Client: My target is a BFN domain-containing protein from Bacteroides, possibly just one domain of it: MERKKAEVLVIGVINIQEPSGTYALLLGELNGNRQVPVIIGPAEANPITMQLKGVETPRPTTHDLFKSCLRTFNIKVSEVLIYRVEEGIFYSYVYLKHNHDVVAIDARTSDAILLALTFHAPIYMYDDILETQCMPYDEDEELDDYSMANESEEAESVEELEMALEKAIKDENYELASVLRDKIKKQK

The starting minibinder is: GVKAVIEFLEKLAEKLKEEKGFNKNSFFSLLNKFKKAIAKRAKGFSREEKQELYQKAFQLVQEIIQQ

Here is the predicted structure of the unmutated complex.
Amino acid sequence: MERKKAEVLVIGVINIQEPSGTYALLLGELNGNRQVPVIIGPAEANPITMQLKGVETPRPTTHDLFKSCLRTFNIKVSEVLIYRVEEGIFYSYVYLKHNHDVVAIDARTSDAILLALTFHAPIYMYDDILETQCMPYDEDEELDDYSMANESEEAESVEELEMALEKAIKDENYELASVLRDKIKKQK
Amino acid sequence: GVKAVIEFLEKLAEKLKEEKGFNKNSFFSLLNKFKKAIAKRAKGFSREEKQELYQKAFQLVQEIIQQ
């Protein structure tokens, strides 16, 4: 029986507890809405943040050295799999590919993710882990109509905007009505 | 392309900065707005292109929160 896995992306790194320097590495489902925070320290967070921002250091880091070693021997990172979680600790494999050989190497999840970002490799998580570790949905807010209308503005005509304005006024949504009036004014 | 979607996200961020009232939006509420915009406009984009868009969204949300 095969465990189902989902592809995830790195959304970003946030500082969640000051002054202790506790960070959350946010992983978001590629083709879904679930998000998983991976709790990490500053030593783990800094290299990921620098990689996401494209910041280079004056001297190569240990991760840069490891990358150089892999590339020197034509070894690629083909994918990363987050395969286990125990008491908030995430376990990952880095799959290394050389010619026709593929080898799975156990790694800290932060290091595995950094390698995936560096090599532009997909990151997977078993679906059952994603389900048990994802953030609660009761914190989601619905987008109101004026935000959705603004996101689709390139296709809207003045007639469509005026109809939406009339509806917003009828519904006593005067904040939305103000946005729509401004948008109509810009088009004239 | 990726650039066109980035420009849309920047426009969305400017609008949200103007509408920001007293604690109207949380970090995750804002992030979800941007994720929905990306999902709508980046169908068929590569993993790398989506990664770039989500990184840009994360940056913009931080700027909104910090203003």

Where do they meet?

Consultant: All structures and binding effects here are computed, not measured. The binder's second and third helices cover the target strand from L9 to I14. Binder F27, L31, Y54 and F58 supply hydrophobic contacts, Q51 hydrogen-bonds to the backbone of target V10, and R47 forms a salt bridge with target E7.

Client: Binder Y54 rests against target L9 and I11. With Y54F, would the complex be more or less stable?

Consultant: About equally stable, by prediction. F54 keeps target L9 but loses I11, and the hydroxyl seems dispensable. The starting design remains the parent, the one we build on.

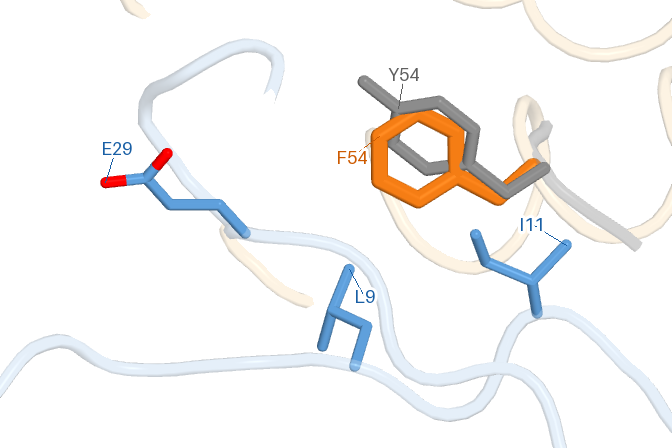
Y54F beside target L9, I11 and E29, with the old side chain gray, the new one orange and target residues blue. Dashes in these pictures mark polar contacts in a single prediction; the text counts only contacts that most of the models share.

Client: Binder E19 has no steady contact, Q51 bonds to target V10, and F58 spans target I11 through I14. How does E19I+Q51T+F58L look for binding?

Consultant: Poor: predicted binding deteriorates sharply, with no reliable placement of the binder. Threonine may be too short for the backbone bond, and leucine covers less strand than phenylalanine, but the effects can't be separated. The parent stays.

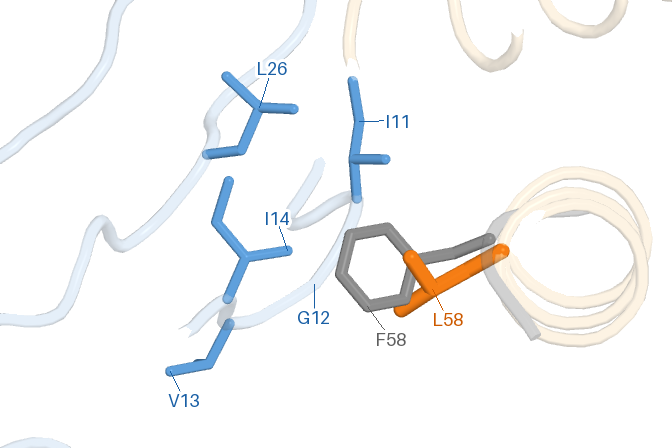
F58L beside target I11, G12, V13, I14 and L26.

Client: Binder E19 and S29 have no steady partners, and K50 touches target L30. Is the interaction likely to be reinforced by E19K+S29K+K50L?

Consultant: Yes, likely reinforced, and this becomes the parent. K19 pairs with target E151, K29 pairs with D144 and touches E141, and L50 keeps the L30 contact. The binder moves, bringing K33 to target M148, while K35 loses its bond to target Q35 and Y54 leaves I11. Lysines plausibly suit this acidic stretch and leucine suits its nonpolar neighbor, though no substitution earns individual credit.

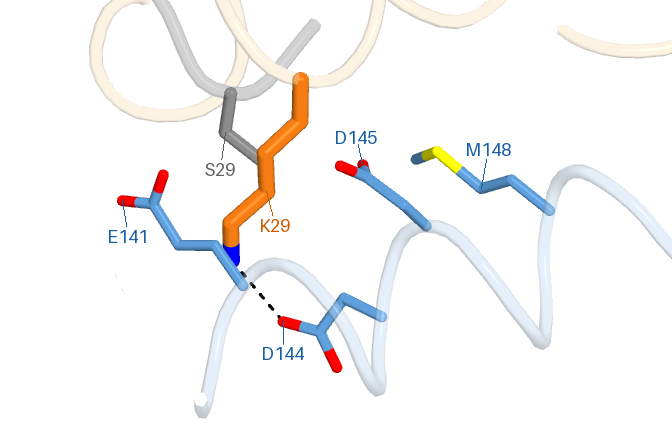
S29K beside target E141, D144, D145 and M148.

Client: Binder F27 touches target I14 and L26, K29 meets E141 and D144, and F58 covers I11 through I14. Does F27A+K29S+F58L retain less affinity than the parent?

Consultant: Yes, it is predicted to retain far less, and no dependable binding geometry emerges. Shrinking two aromatics around target I14 probably hollows out the interface, and a salt bridge goes too. Both designs containing F58L fare badly, but neither isolates it. We keep the parent.

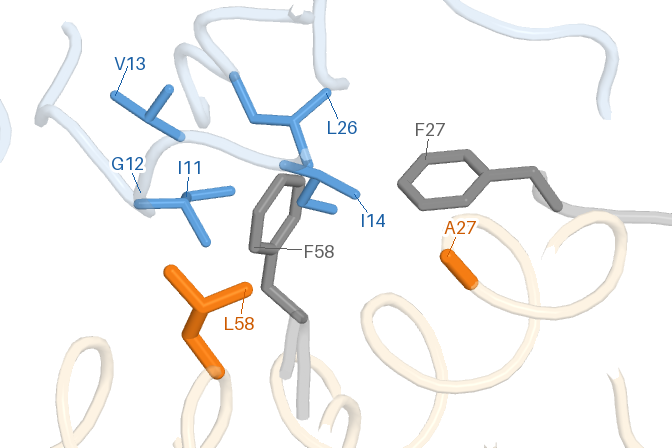
F58L and F27A beside target I11, G12, V13, I14 and L26.

Client: Binder N32 hydrogen-bonds to target Q35, Y54 touches L9, and Q55 touches L52. N32H+Y54F+Q55F: keep or toss?

Consultant: Keep it as the parent; predicted binding improves greatly. H32 meets target N33, F54 reaches L9 and I11, and F55 lies against G12, L52 and K53, although binder K33 leaves target M148. A ring at 55 may bury more nonpolar surface than glutamine. Y54F alone was neutral earlier, which hints at the other two substitutions or the combination.

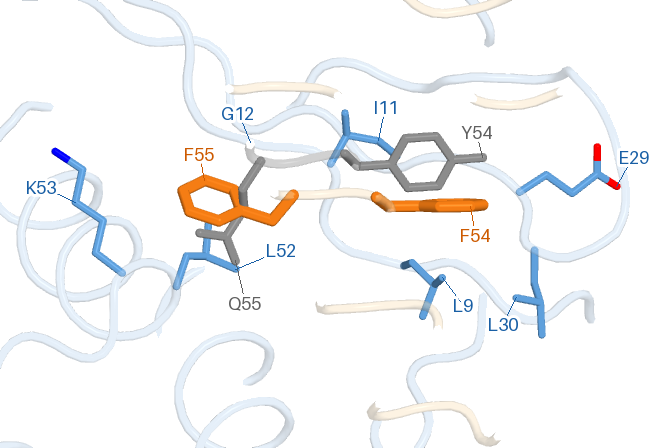
Y54F and Q55F beside target L9, I11, G12, E29, L30, L52 and K53.

Client: Binder E48 leans on target H120. What is the expected outcome of E48D relative to the parent?

Consultant: Likely improved, so it is carried forward. D48 still touches target H120 and now hydrogen-bonds to it, while binder Q51 gains contact with target L9. The shorter side chain seems to put the same carboxylate at a better distance from the histidine.

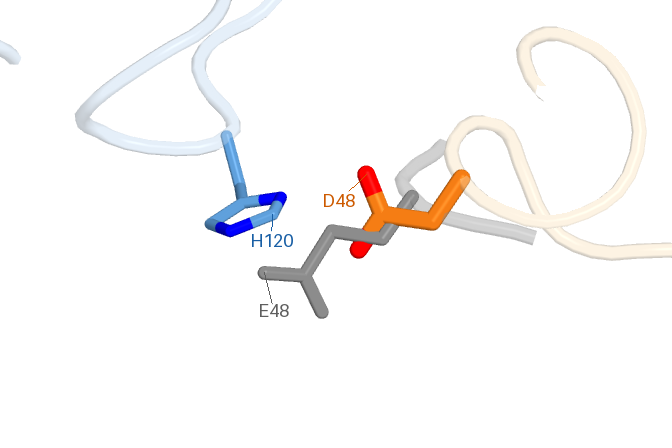
E48D beside target H120.

Client: Binder N25 has no steady contact, F28 sits against target L26 and M135, and F55 against G12, L52 and K53. Would N25R+F28S+F55M make the complex more or less stable?

Consultant: Much less stable in the prediction, which cannot place the binder with confidence. Serine can't fill the space of a phenylalanine, and flexible methionine may replace a flat ring poorly. Either could be responsible, as could the arginine. The parent stands.

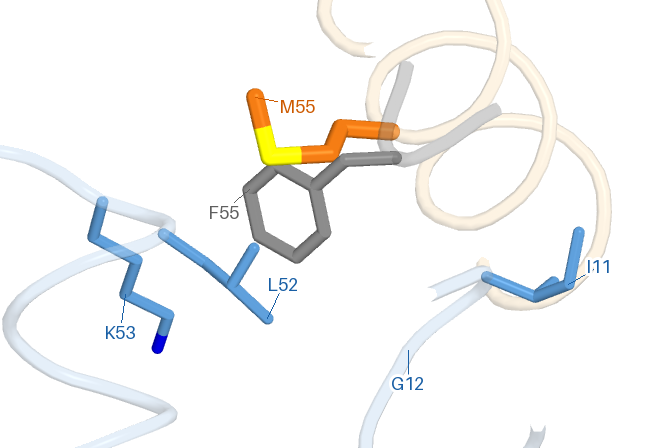
F55M beside target I11, G12, L52 and K53.

Client: Binder K40 makes no lasting target contact. How does K40E look?

Consultant: Unremarkable, with predicted binding about unchanged, so the parent stays. The binder repositions, but E40 finds no partner either, which probably explains why reversing the charge matters so little.

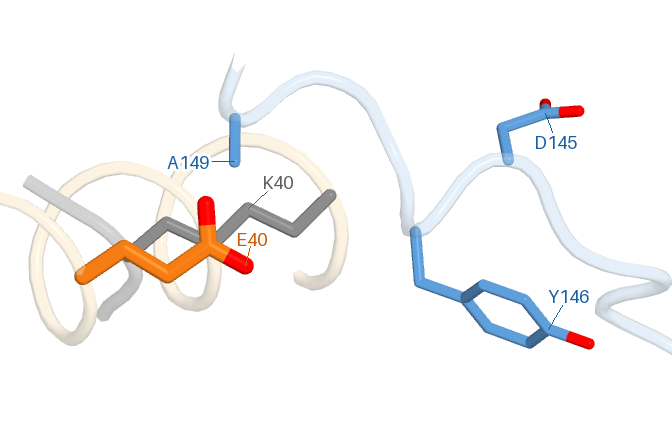
K40E with target D145, Y146 and A149.

Client: Binder N23 and K36 lack steady contacts in this parent, while D48 bonds to target H120. Is N23Y+K36D+D48T likely to reinforce the interaction?

Consultant: No, it is likely undermined, and badly. Y23 only grazes target E151, D36 has no partner, and T48 just brushes H120. The binder settles differently: H32 loses target Y137, R47 its bond to the H120 backbone, and L50 target L30. Disturbing the H120 region is a plausible cause, as is adding an acid near an acidic target segment. We stay with the parent.

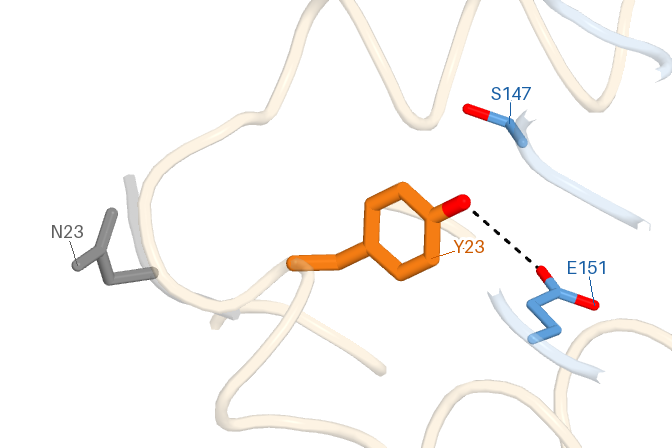
N23Y with target S147 and E151, the old binder overlaid on the new pose.

Client: Binder G1 has no steady contact. Does G1S retain less affinity than the parent?

Consultant: No, its predicted affinity is about the same. S1 also sits away from the target, so little effect makes sense. It isn't adopted.

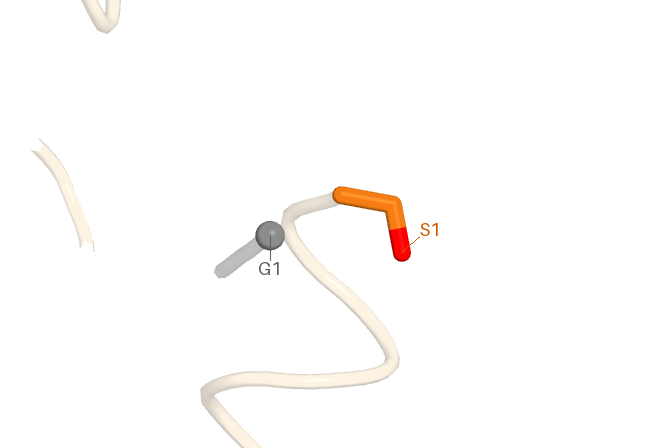
G1S, with no target residue close enough to draw.

Client: Binder K35 only skims target G28, E29, G32, N33 and Q35, while A39 and Q59 have no steady contacts. K35L+A39K+Q59E: keep or toss?

Consultant: Keep; predicted binding improves, making this the parent. L35 rests on target I11, K39 hydrogen-bonds to the backbone of target E29 and G32, and E59 stays unengaged. As the binder adjusts, H32 gains target Q35, and F54 trades I11 for G28. Leucine may extend the hydrophobic patch while the new lysine reaches backbone carbonyls, but their shares are unknown.

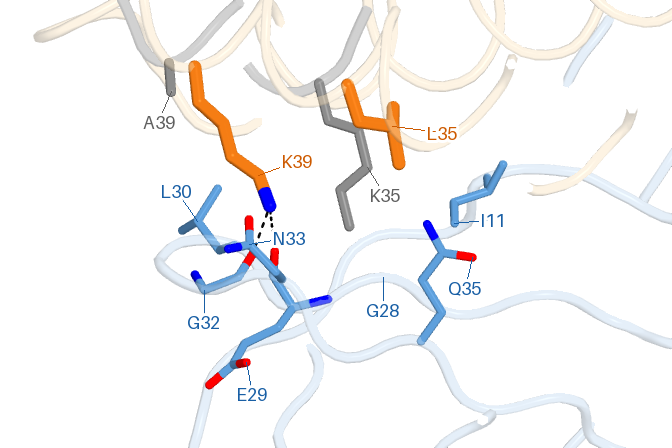
K35L and A39K beside target I11, G28, E29, L30, G32, N33 and Q35.

Client: Binder F8, S26 and I64 all lack steady target contacts. What do you expect from F8Y+S26N+I64V?

Consultant: Binding likely comparable to the parent, which we retain. None of the new residues engages the target, consistent with mild substitutions outside the interface.

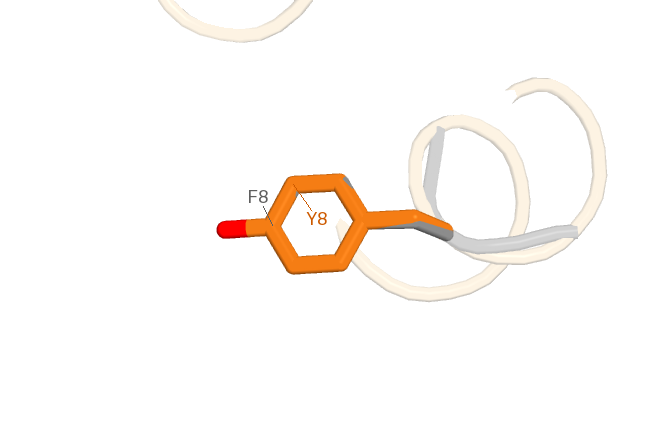
F8Y, with the old binder overlaid on the new pose and no target residue close enough to draw.

Client: Binder L12 grazes target E151, and K33 touches M148. R47 pairs with E7, lies along L9, A121 and P122, and bonds to the H120 backbone. Would L12H+K33E+R47K leave the complex more or less stable?

Consultant: Far less stable, as modelled, so the parent holds. K47 keeps only target E7, H12 meets M148, and E33 just skims S147 and M148. Binder F54 regains target I11, but K29 loses E141 and H32 loses Q35. Lysine preserves the charge yet seems unable to match arginine's broad, hydrogen-bonding tip. The other two substitutions may also contribute.

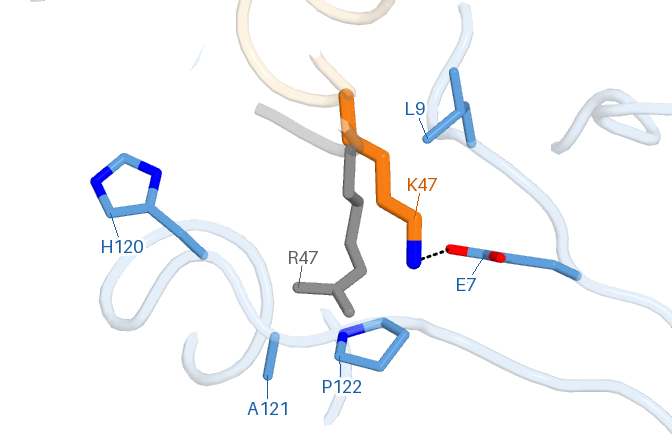
R47K beside target E7, L9, H120, A121 and P122.

Client: Binder I64 has no steady partner on the target. How does I64V look by itself?

Consultant: Unremarkable; computed binding hardly changes, and the parent stays. V64 is also out of contact. Binder F27 loses target L26, apparently at little cost.

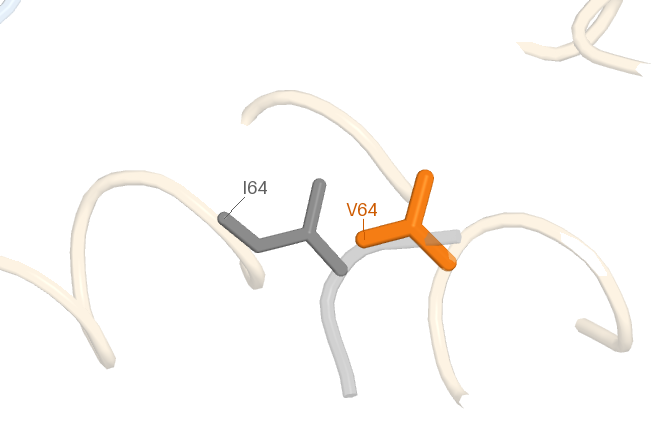
I64V, with no target residue close enough to draw.

Client: Binder S26 also makes no steady contact. Is S26N alone likely to reinforce the interaction?

Consultant: No, it is likely left as is, and we keep the parent. N26 finds no partner. Binder R41 gains a salt bridge with target E156, while K36 loses one with E142 and K33 leaves M148. These outlying contacts may be interchangeable.

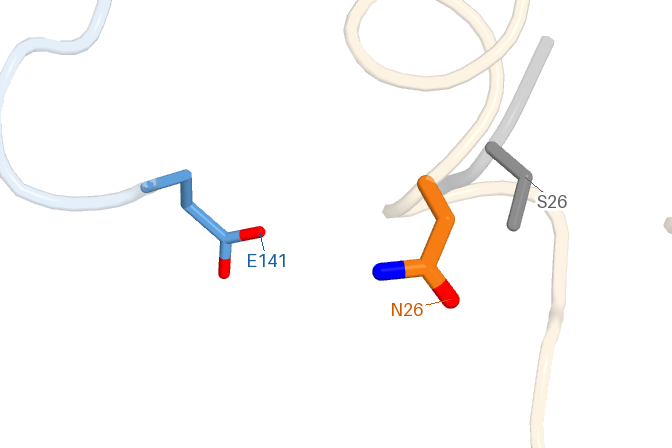
S26N with target E141.

Client: Binder L30 has no lasting target contact. Does L30N retain less affinity than the parent?

Consultant: Yes, far less by prediction, so it is dropped. N30 has no steady contact either; binder F28 gains target I14 and F27 loses L26. Those contacts don't explain so large a loss. Perhaps the leucine supports the binder's own fold, which polar, helix-disfavoring asparagine could unsettle.

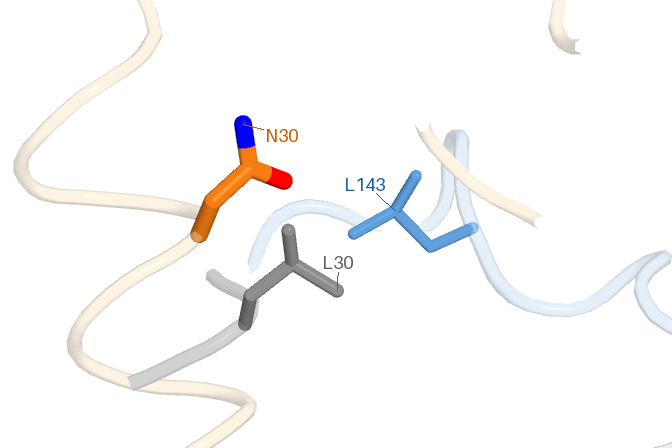
L30N with target L143.

Client: Which design is best overall?

Consultant: The parent established by K35L+A39K+Q59E, which also carries E19K+S29K+K50L, N32H+Y54F+Q55F and E48D. Its predicted binding is far better than the starting design's, with a confidently modelled interface: GVKAVIEFLEKLAEKLKEKKGFNKNSFFKLLHKFLKAIKKRAKGFSRDELQELFFKAFELVQEIIQQ

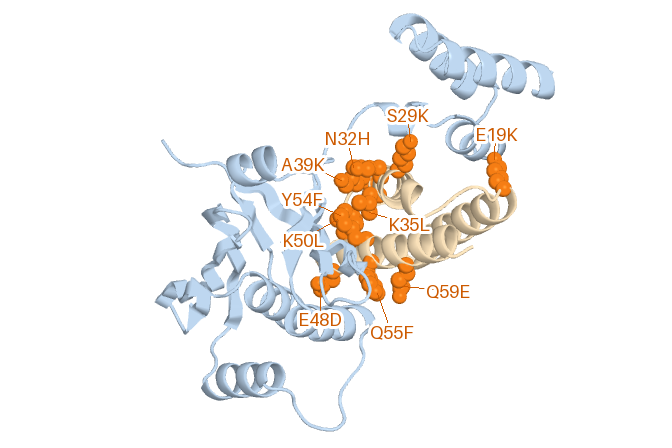
The final complex, with the target pale blue, the binder pale orange and side chains that differ from the start as orange spheres.

Client: So what does this target want from a binder?

Consultant: The predictions favor broad hydrophobic coverage of the target's L9 to I14 strand and its neighbors. That means aromatics at binder 27, 28, 54, 55 and 58, leucines at 31 and 35 against target I11, and leucine at 50 against target L30.

Around that patch, they favor polar groups with suitable reach: binder R47 for target E7 and the H120 backbone, D48 for the H120 side chain, Q51 for the V10 backbone, and K39 for the E29 and G32 backbone. Binder H32 meets target Q35 and Y137. Lysines at 29, 33 and 36 suit the target's acidic tail, though their contacts vary.

The predictions argue against shrinking the central aromatics, replacing R47, or putting acids at 33 and 36, although all that evidence comes from combined substitutions. Only E48D is isolated as a gain, and only L30N as a loss. Binder positions 1, 26, 40 and 64 tolerate the substitutions tried, but keep leucine at binder 30: a residue can matter to predicted binding without steadily touching the target.